The target was an ATP-dependent DNA ligase from Actinoplanes nipponensis.

Target sequence, possibly a single domain: MPMDAAPGPAFVLHDHRKPRPHFDLRLEQDGVLRSWALPRGLPTDPARNRLAIAVPDHALDHLTYTDADKFIADIGWWQEEDSNERRLLFTLHGRVAARRYALIHTDGTSWLAHLTKDQPAA

Starting nanobody binder, with both chains numbered sequentially: DVQLQESGGGLVQAGGSLRLSCAASGSISSFAAMGWWRQAPGKEREFVARIFKVGVIQLADSVKGRFTISIDSAENTLALQMNRLKPEDTAVYYCFAIKKKQYWGQGTQVTVSS

Predicted complex (target, then binder):
Amino acid sequence: MPMDAAPGPAFVLHDHRKPRPHFDLRLEQDGVLRSWALPRGLPTDPARNRLAIAVPDHALDHLTYTDADKFIADIGWWQEEDSNERRLLFTLHGRVAARRYALIHTDGTSWLAHLTKDQPAA
Amino acid sequence: DVQLQESGGGLVQAGGSLRLSCAASGSISSFAAMGWWRQAPGKEREFVARIFKVGVIQLADSVKGRFTISIDSAENTLALQMNRLKPEDTAVYYCFAIKKKQYWGQGTQVTVSS
């Protein structure tokens, strides 16, 4: 095999109107889009975590999928900083900015999305 | 299955230019993204550039201002215009495309002499 996965796996943040307004974060990992629904979107304040709900994986062509109720809020590549069975620390490199987050598994399909205090240089 | 074929590699002196092309089987408008990697001898693979179907372009910091990525829908090709080439740009350059999975070309050699 001459090639592994791309060194910058892709991500998309969808702005999704159904069944209720929310966002979907999708991270390319192991040939699929690992996905979470975010009822309030990604956190903007390190002091205020937000709910993330794990949902089924999507095929990679969903990276650019749009329709009347689903729009791309951000897209780019992501970098895993650290992980274990309960926690994924990562940086999203989007259209205009890089932001570092943690996703922390709490119970069942429930996770918390946390904006880290330390952020990559602009 | 998608097949990708690079062309346009070769030997060029420092400061020169090359244009790489990647031809795809099937319509490239169906891909979520396309791009280029490179690997120099004895080094890990390095991301070079990616263009998403929606038009977002990402370039590695080491090539910003020198390389341009583009899609020619009429020719069904991905291109990488490489200007002001430096010896450290010497590498095998690989085209990649994303659809349901990732597809890779066989690579084309670029050699930049001092």

All structures and binding effects described here were inferred by computation rather than observed.

The first variant changed the binder's alanine 32 to isoleucine and phenylalanine 52 to asparagine, and its predicted binding was far worse than that of the starting design. In CDR1, Ala32 had rested against target Thr64, while Phe52 in CDR2 had covered target Ala10, Ile75 and Gly76. The variant could not be placed reliably. A small amide may have been a poor substitute on that nonpolar patch, or isoleucine may have been too bulky.

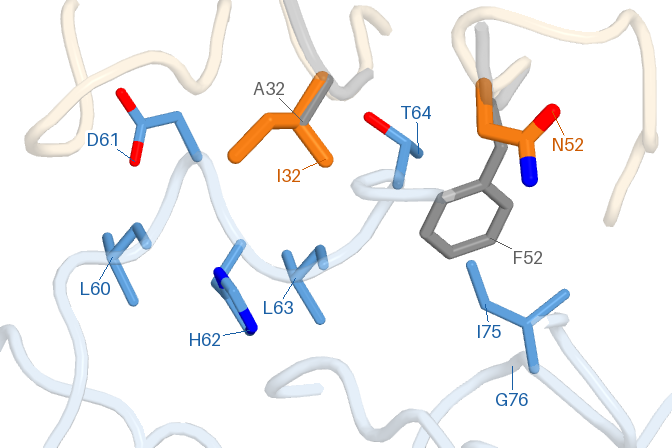
Phenylalanine 52 to asparagine and alanine 32 to isoleucine, laid onto the earlier pose near target Thr64, Ile75 and Gly76, with old side chains gray, new ones orange and target residues blue. In every panel, a dashed line is a polar contact in that particular model; the discussion ignores those that don't recur across predictions.

For predicted binding, mutating arginine 50 to serine and phenylalanine 52 to isoleucine was highly detrimental. In CDR2, Arg50 had hydrogen-bonded to the backbone of target Gly8. No dependable pose emerged without that side chain and the Phe52 ring, and either loss could have been responsible.

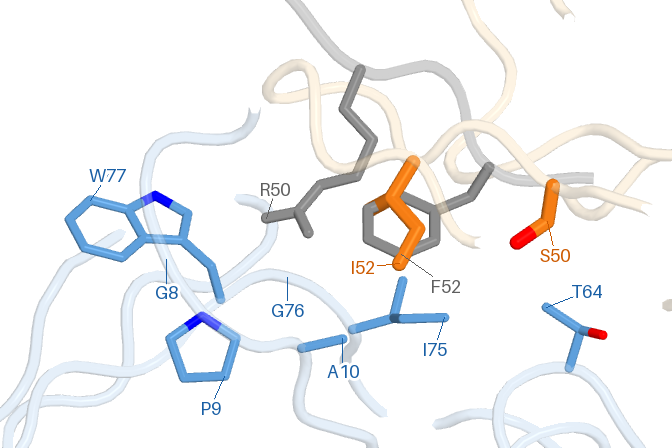
Phenylalanine 52 to isoleucine and arginine 50 to serine, with target Gly8, Ala10, Ile75 and Gly76.

Comparing isoleucine 98 to tryptophan, lysine 99 to tyrosine and lysine 100 to asparagine with the running best gave the running best a large predicted advantage. In CDR3, Ile98 had contacted target Leu60, Lys99 had made a backbone-to-backbone hydrogen bond with target Asp61, and Lys100 had only grazed both. The new pose was uncertain, so crowding by the two aromatic residues remained just one possible cause.

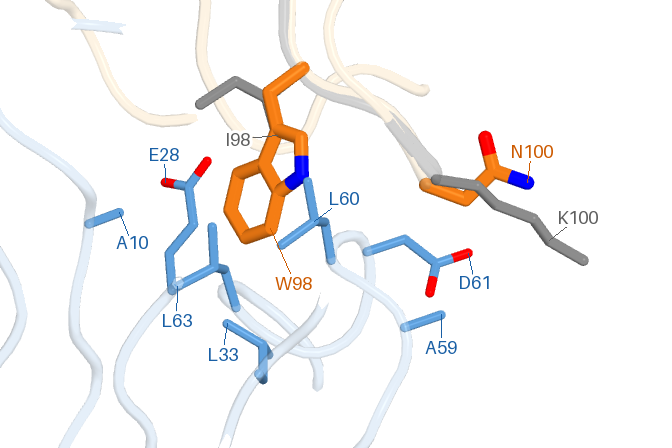
Isoleucine 98 to tryptophan and lysine 100 to asparagine, laid onto the earlier pose near target Leu60, Asp61 and Leu63.

With arginine 50 to phenylalanine and valine 54 to threonine, the binder was predicted to bind much less tightly. A phenyl ring could not reproduce the hydrogen bond to target Gly8, and threonine added polarity where Val54 had met target Thr64. Without a credible pose, the cause stayed unresolved.

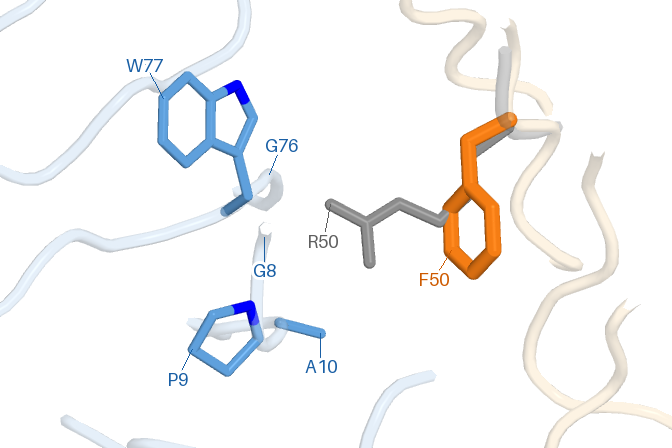
Arginine 50 to phenylalanine, laid onto the earlier pose near target Gly8, Ala10 and Trp77.

Taking on arginine 50 to serine, isoleucine 98 to lysine and lysine 100 to asparagine produced a large improvement in predicted binding. The pose shifted. Ser50 hydrogen-bonded to target Trp77 and lay against it, replacing the bond to Gly8. Lys98 left target Leu60 for Ala10, Trp77 and a salt bridge with Glu28, while Asn100 remained peripheral. The binder's Ala33 and Phe52 also reached Trp77, suggesting that the shorter residue at 50 had made room for the indole. All three mutations were carried forward.

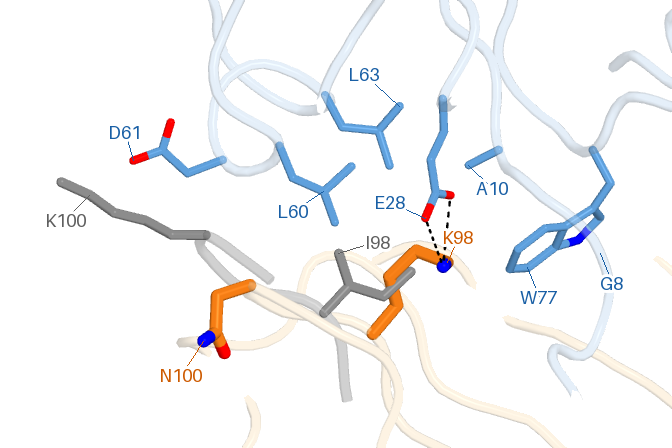
Isoleucine 98 to lysine and lysine 100 to asparagine, with target Ala10, Glu28, Leu60 and Trp77.

When alanine 33 to serine and valine 56 to proline were introduced, the computed verdict was severe impairment. Ala33 had touched target Trp77, but Ser33 held no stable contact. Pro56 moved from target Ile75 and Arg95 to Gly76 and Gly94. In the shifted pose the binder's Ser50 also lost Trp77, so disruption around that ring was a plausible cause.

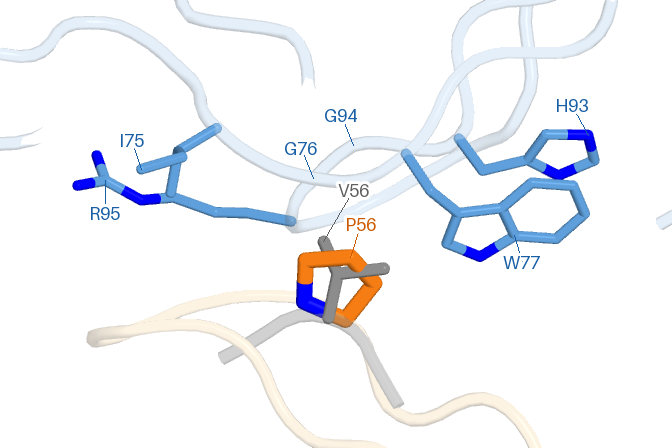
Valine 56 to proline, with the old binder laid onto the new pose near target Ile75, Gly76, Gly94 and Arg95.

Predicted binding after lysine 53 to arginine and glutamine 102 to arginine was far worse than that of the running best. Arg53 in CDR2 turned a packing contact with target Thr64 into a hydrogen bond. Arg102 in CDR3 kept the contact with target Pro7 and added a bond to its backbone. Although framework Trp104 lost target Met3, the contacts did not readily explain so large a decline.

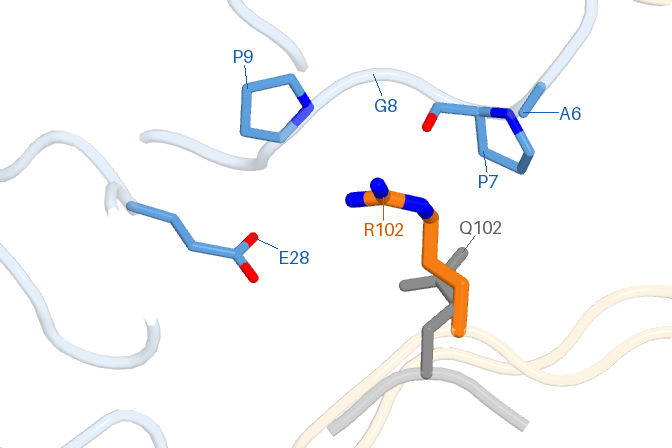
Glutamine 102 to arginine, with target Ala6, Pro7, Gly8 and Glu28.

The combination of glutamine 58 to lysine, phenylalanine 96 to leucine and lysine 98 to leucine was detrimental to predicted binding. Gln58 in CDR2 had hydrogen-bonded to target Trp77 and the backbones of His93 and Gly94. Lys58 kept only the Gly94 bond and leaned on the other two residues. In CDR3, Leu96 scarcely reached Trp77, which Phe96 had packed against, and Leu98 gave up the salt bridge to target Glu28 for glancing contacts. Both leucines appeared to fit loosely.

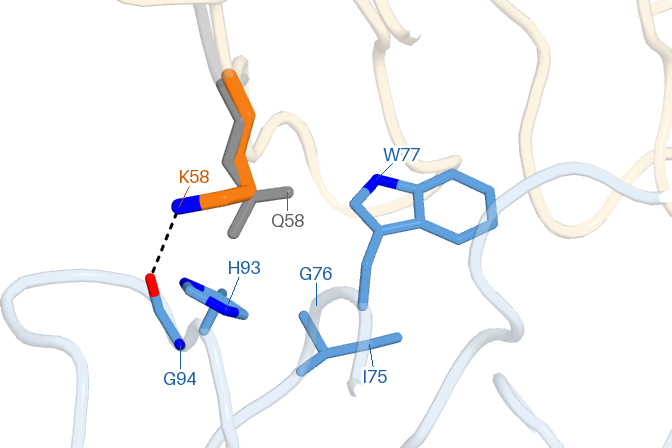
Glutamine 58 to lysine, with target Trp77, His93 and Gly94.

Against lysine 53 to histidine and lysine 98 to isoleucine, the running best held a large predicted advantage. Lys53 had contacted target Thr64, and Lys98 had reached target Ala10, Glu28 and Trp77. No reliable pose was found. Isoleucine had been tolerated at 98 in the starting design, but its short, branched side chain may have suited the shifted interface less well.

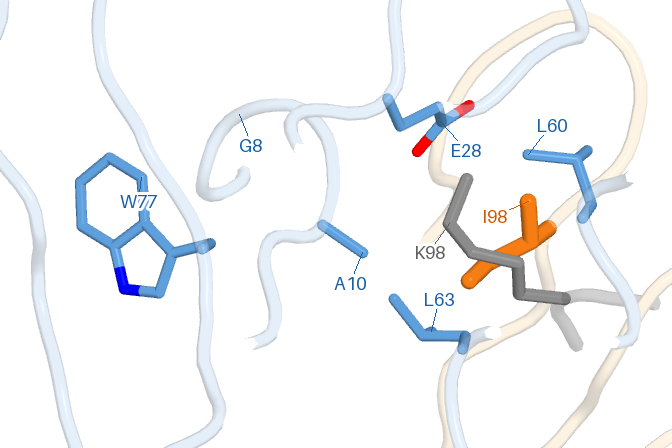
Lysine 98 to isoleucine, with target Ala10, Glu28 and Trp77.

With phenylalanine 52 to tyrosine and phenylalanine 96 to tyrosine, the modelled binder bound less tightly. Tyr52 hydrogen-bonded to the backbone of target Gly76 and gained Leu63 and Thr64, but left Trp77. Tyr96 also left Trp77 and merely brushed target Pro7. The binder's Ala33 and Ser50 lost Trp77 too, suggesting that the added hydroxyls disturbed the packing around it.

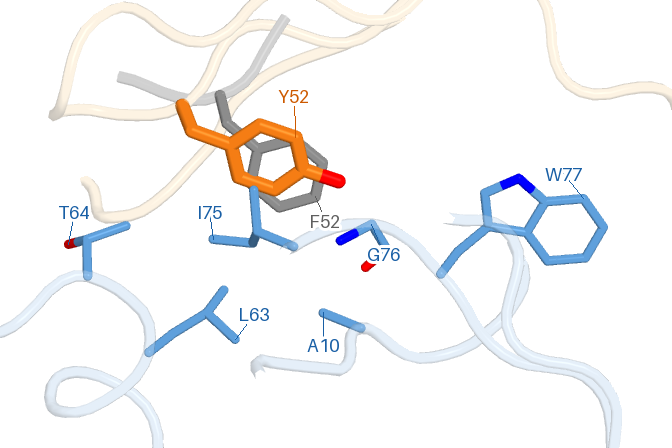
Phenylalanine 52 to tyrosine, with target Leu63, Thr64, Gly76 and Trp77.

Adopting asparagine 100 to lysine and glutamine 102 to tyrosine resulted in an improvement in predicted binding. The restored Lys100 settled against target Leu60, which Asn100 had hardly reached. Whereas Gln102 had packed only on target Pro7, Tyr102 spanned Ala6, Pro7 and Trp77 and hydrogen-bonded to the Gly8 backbone. A broad ring with a polar tip seemed well suited to this loop's nonpolar side chains and exposed backbone. Both mutations were retained.

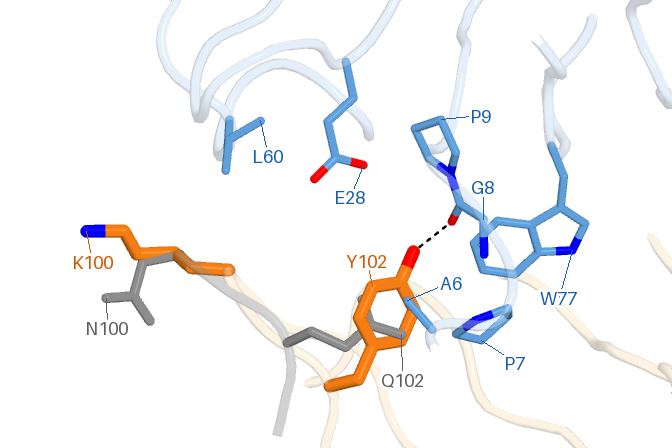
Glutamine 102 to tyrosine and asparagine 100 to lysine, with target Ala6, Pro7, Gly8, Leu60 and Trp77.

The computed verdict on alanine 33 to tyrosine and phenylalanine 96 to leucine was a large impairment. Both original residues had contacted target Trp77, and Phe96 had also met target Pro7. The variant had no trustworthy pose. Tyrosine may have overfilled the space at 33, while leucine removed an aromatic face at 96.

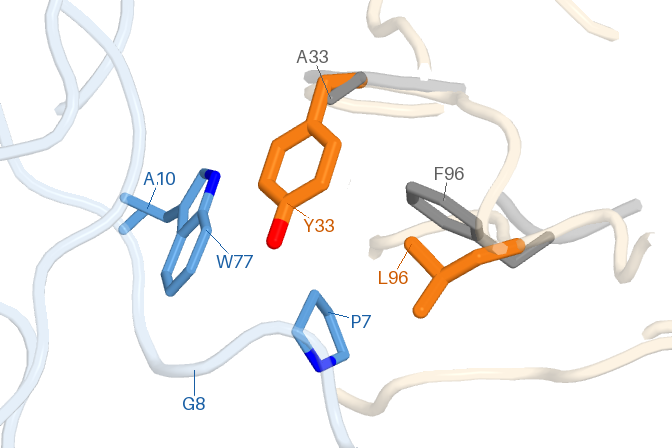
Phenylalanine 96 to leucine and alanine 33 to tyrosine, with target Pro7 and Trp77.

After serine 50 to arginine and lysine 98 to methionine, predicted binding was about on par with that of the running best. The pose shifted, and Arg50 returned to the backbone of target Gly8 at the expense of Trp77. Met98 exchanged target Glu28 and Trp77 for Leu60 and Leu63. The new hydrophobic packing may have offset the losses, but the running best was unchanged.

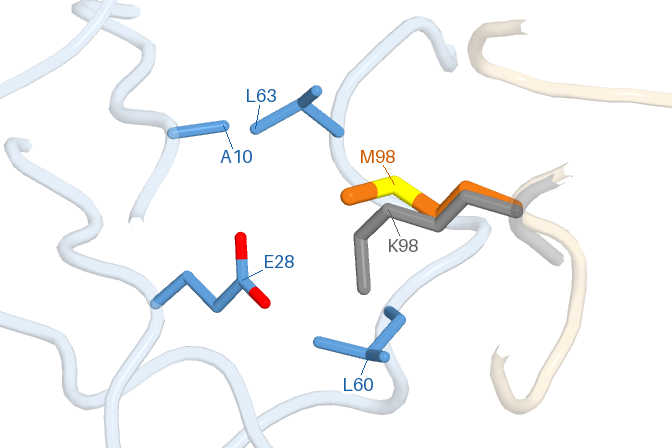
Lysine 98 to methionine, with the old binder laid onto the new pose near target Glu28, Leu60 and Leu63.

In terms of predicted binding, lysine 53 to arginine with lysine 98 to tyrosine was strongly detrimental. Lys53 had lain against target Thr64, and Lys98 had engaged target Glu28 and Trp77. The variant's placement was unreliable. A rigid ring may not have fitted at 98, although Arg53 had also appeared in an earlier unfavorable variant.

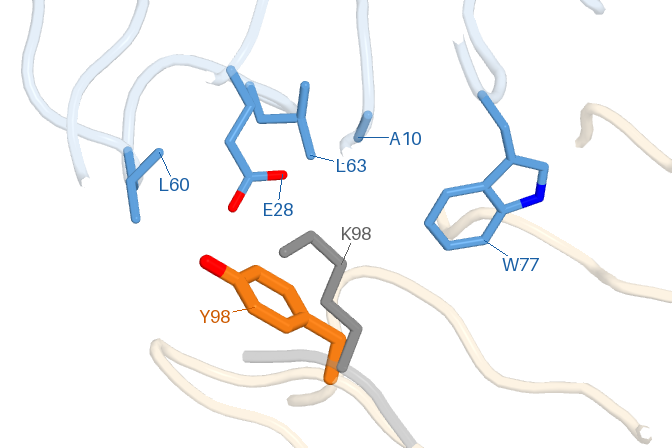
Lysine 98 to tyrosine, laid onto the earlier pose near target Glu28, Leu60, Leu63 and Trp77.

Setting phenylalanine 52 to histidine and lysine 98 to arginine against the running best left the variant at a large predicted disadvantage. In a shifted pose, His52 abandoned target Ile75, Gly76 and Trp77 to touch Leu63 and hydrogen-bond to Glu28. Arg98 kept the Glu28 salt bridge but traded Trp77 for target Pro9. The binder's Ala33 and Ser50 lost Trp77 as well. Polar contacts with Glu28 apparently could not compensate.

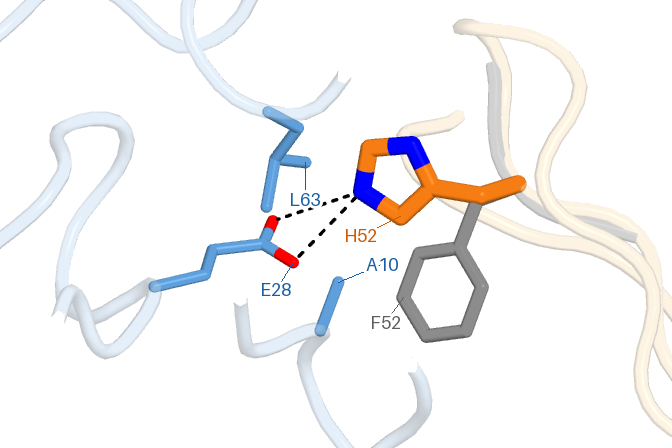
Phenylalanine 52 to histidine, with the old binder laid onto the new pose near target Ala10, Glu28 and Leu63.

With glutamine 58 to phenylalanine and lysine 98 to methionine, the binder was expected to bind more tightly. Phe58 replaced hydrogen bonds to the backbones of target Ile75 and Gly94 with packing across Gly76, Trp77, His93 and Gly94, where the glycines probably let a flat ring approach closely. Met98 surrendered the Glu28 salt bridge but kept Trp77 and added target Leu60 and Leu63, a good match for a flexible nonpolar side chain. The binder's Lys99 also regained its backbone bond to target Asp61. Both mutations were carried forward.

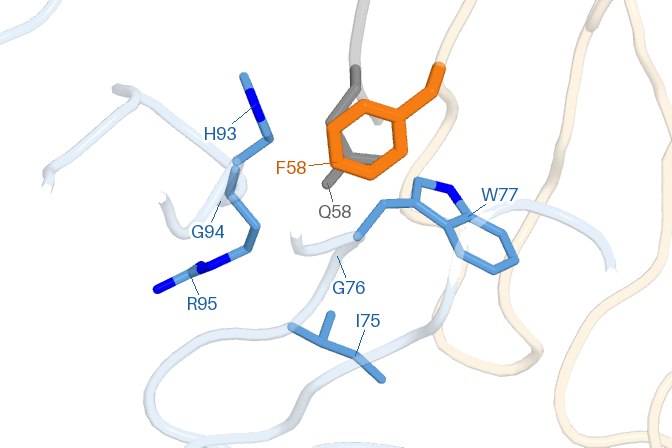
Glutamine 58 to phenylalanine, with target Gly76, Trp77, His93 and Gly94.

Taking on valine 54 to alanine, lysine 99 to arginine and lysine 101 to arginine led to a loss of predicted binding. Ala54 hardly reached target Ile72, against which Val54 had packed. Arg99 preserved the backbone bond to target Asp61, and Arg101, like Lys101, only skimmed target Leu60. The binder's Lys100 lost its salt bridge with Asp61, which, with the reduced packing, may have accounted for the decline.

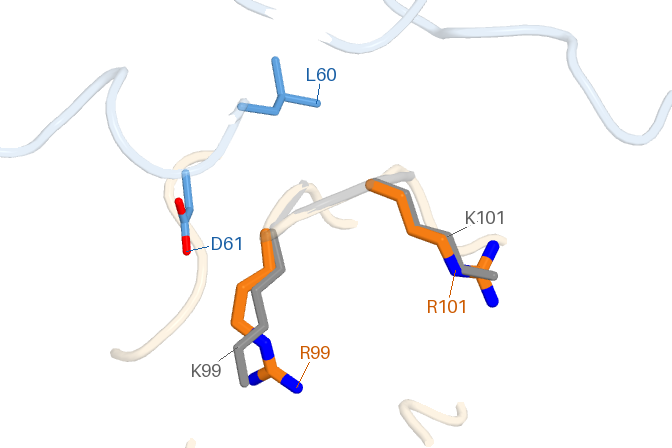
Lysine 99 to arginine and lysine 101 to arginine, with target Leu60 and Asp61.

The best design overall differed from the start by Ser50, Phe58, Met98 and Tyr102. Its interface was modelled with confidence, and its predicted binding was far better than that of the starting design.

Final sequence: DVQLQESGGGLVQAGGSLRLSCAASGSISSFAAMGWWRQAPGKEREFVASIFKVGVIFLADSVKGRFTISIDSAENTLALQMNRLKPEDTAVYYCFAMKKKYYWGQGTQVTVSS

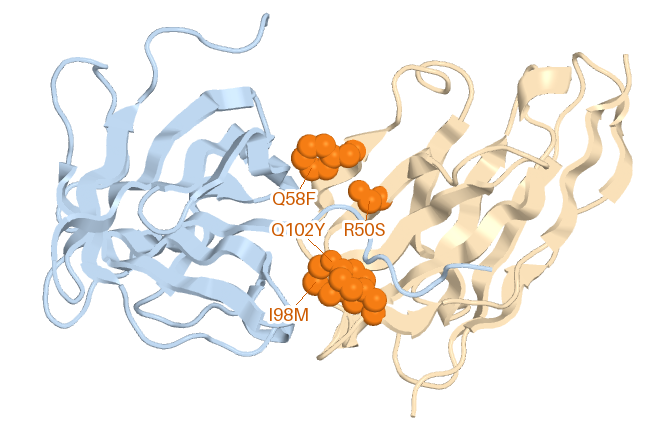
The final complex, with the target pale blue, the binder pale orange and the side chains that differ from the start shown as orange spheres.

Because every variant combined mutations, preferences at single positions remained inferences. The predictions favored a binder that enclosed target Trp77, using a small hydrogen-bonding serine at 50, phenylalanines at 52, 58 and 96, and a flexible methionine at 98 that also reached target Leu60 and Leu63. They favored tyrosine at 102, which finally lay on target Ala6, Pro7 and Leu60 and hydrogen-bonded to Glu28. Binder Val54 and Val56 covered target Ile72 and Ile75, while target Asp61 was held by the backbone of binder residue 99 and the charge of Lys100.

The predictions argued against replacing the binder's Phe52, Phe96 or Lys53, enlarging Ala32 or Ala33, introducing proline at 56, or placing an aromatic ring at 98. Added hydrogen bonds were no guarantee of a predicted gain, especially when they came at the cost of packing around target Trp77.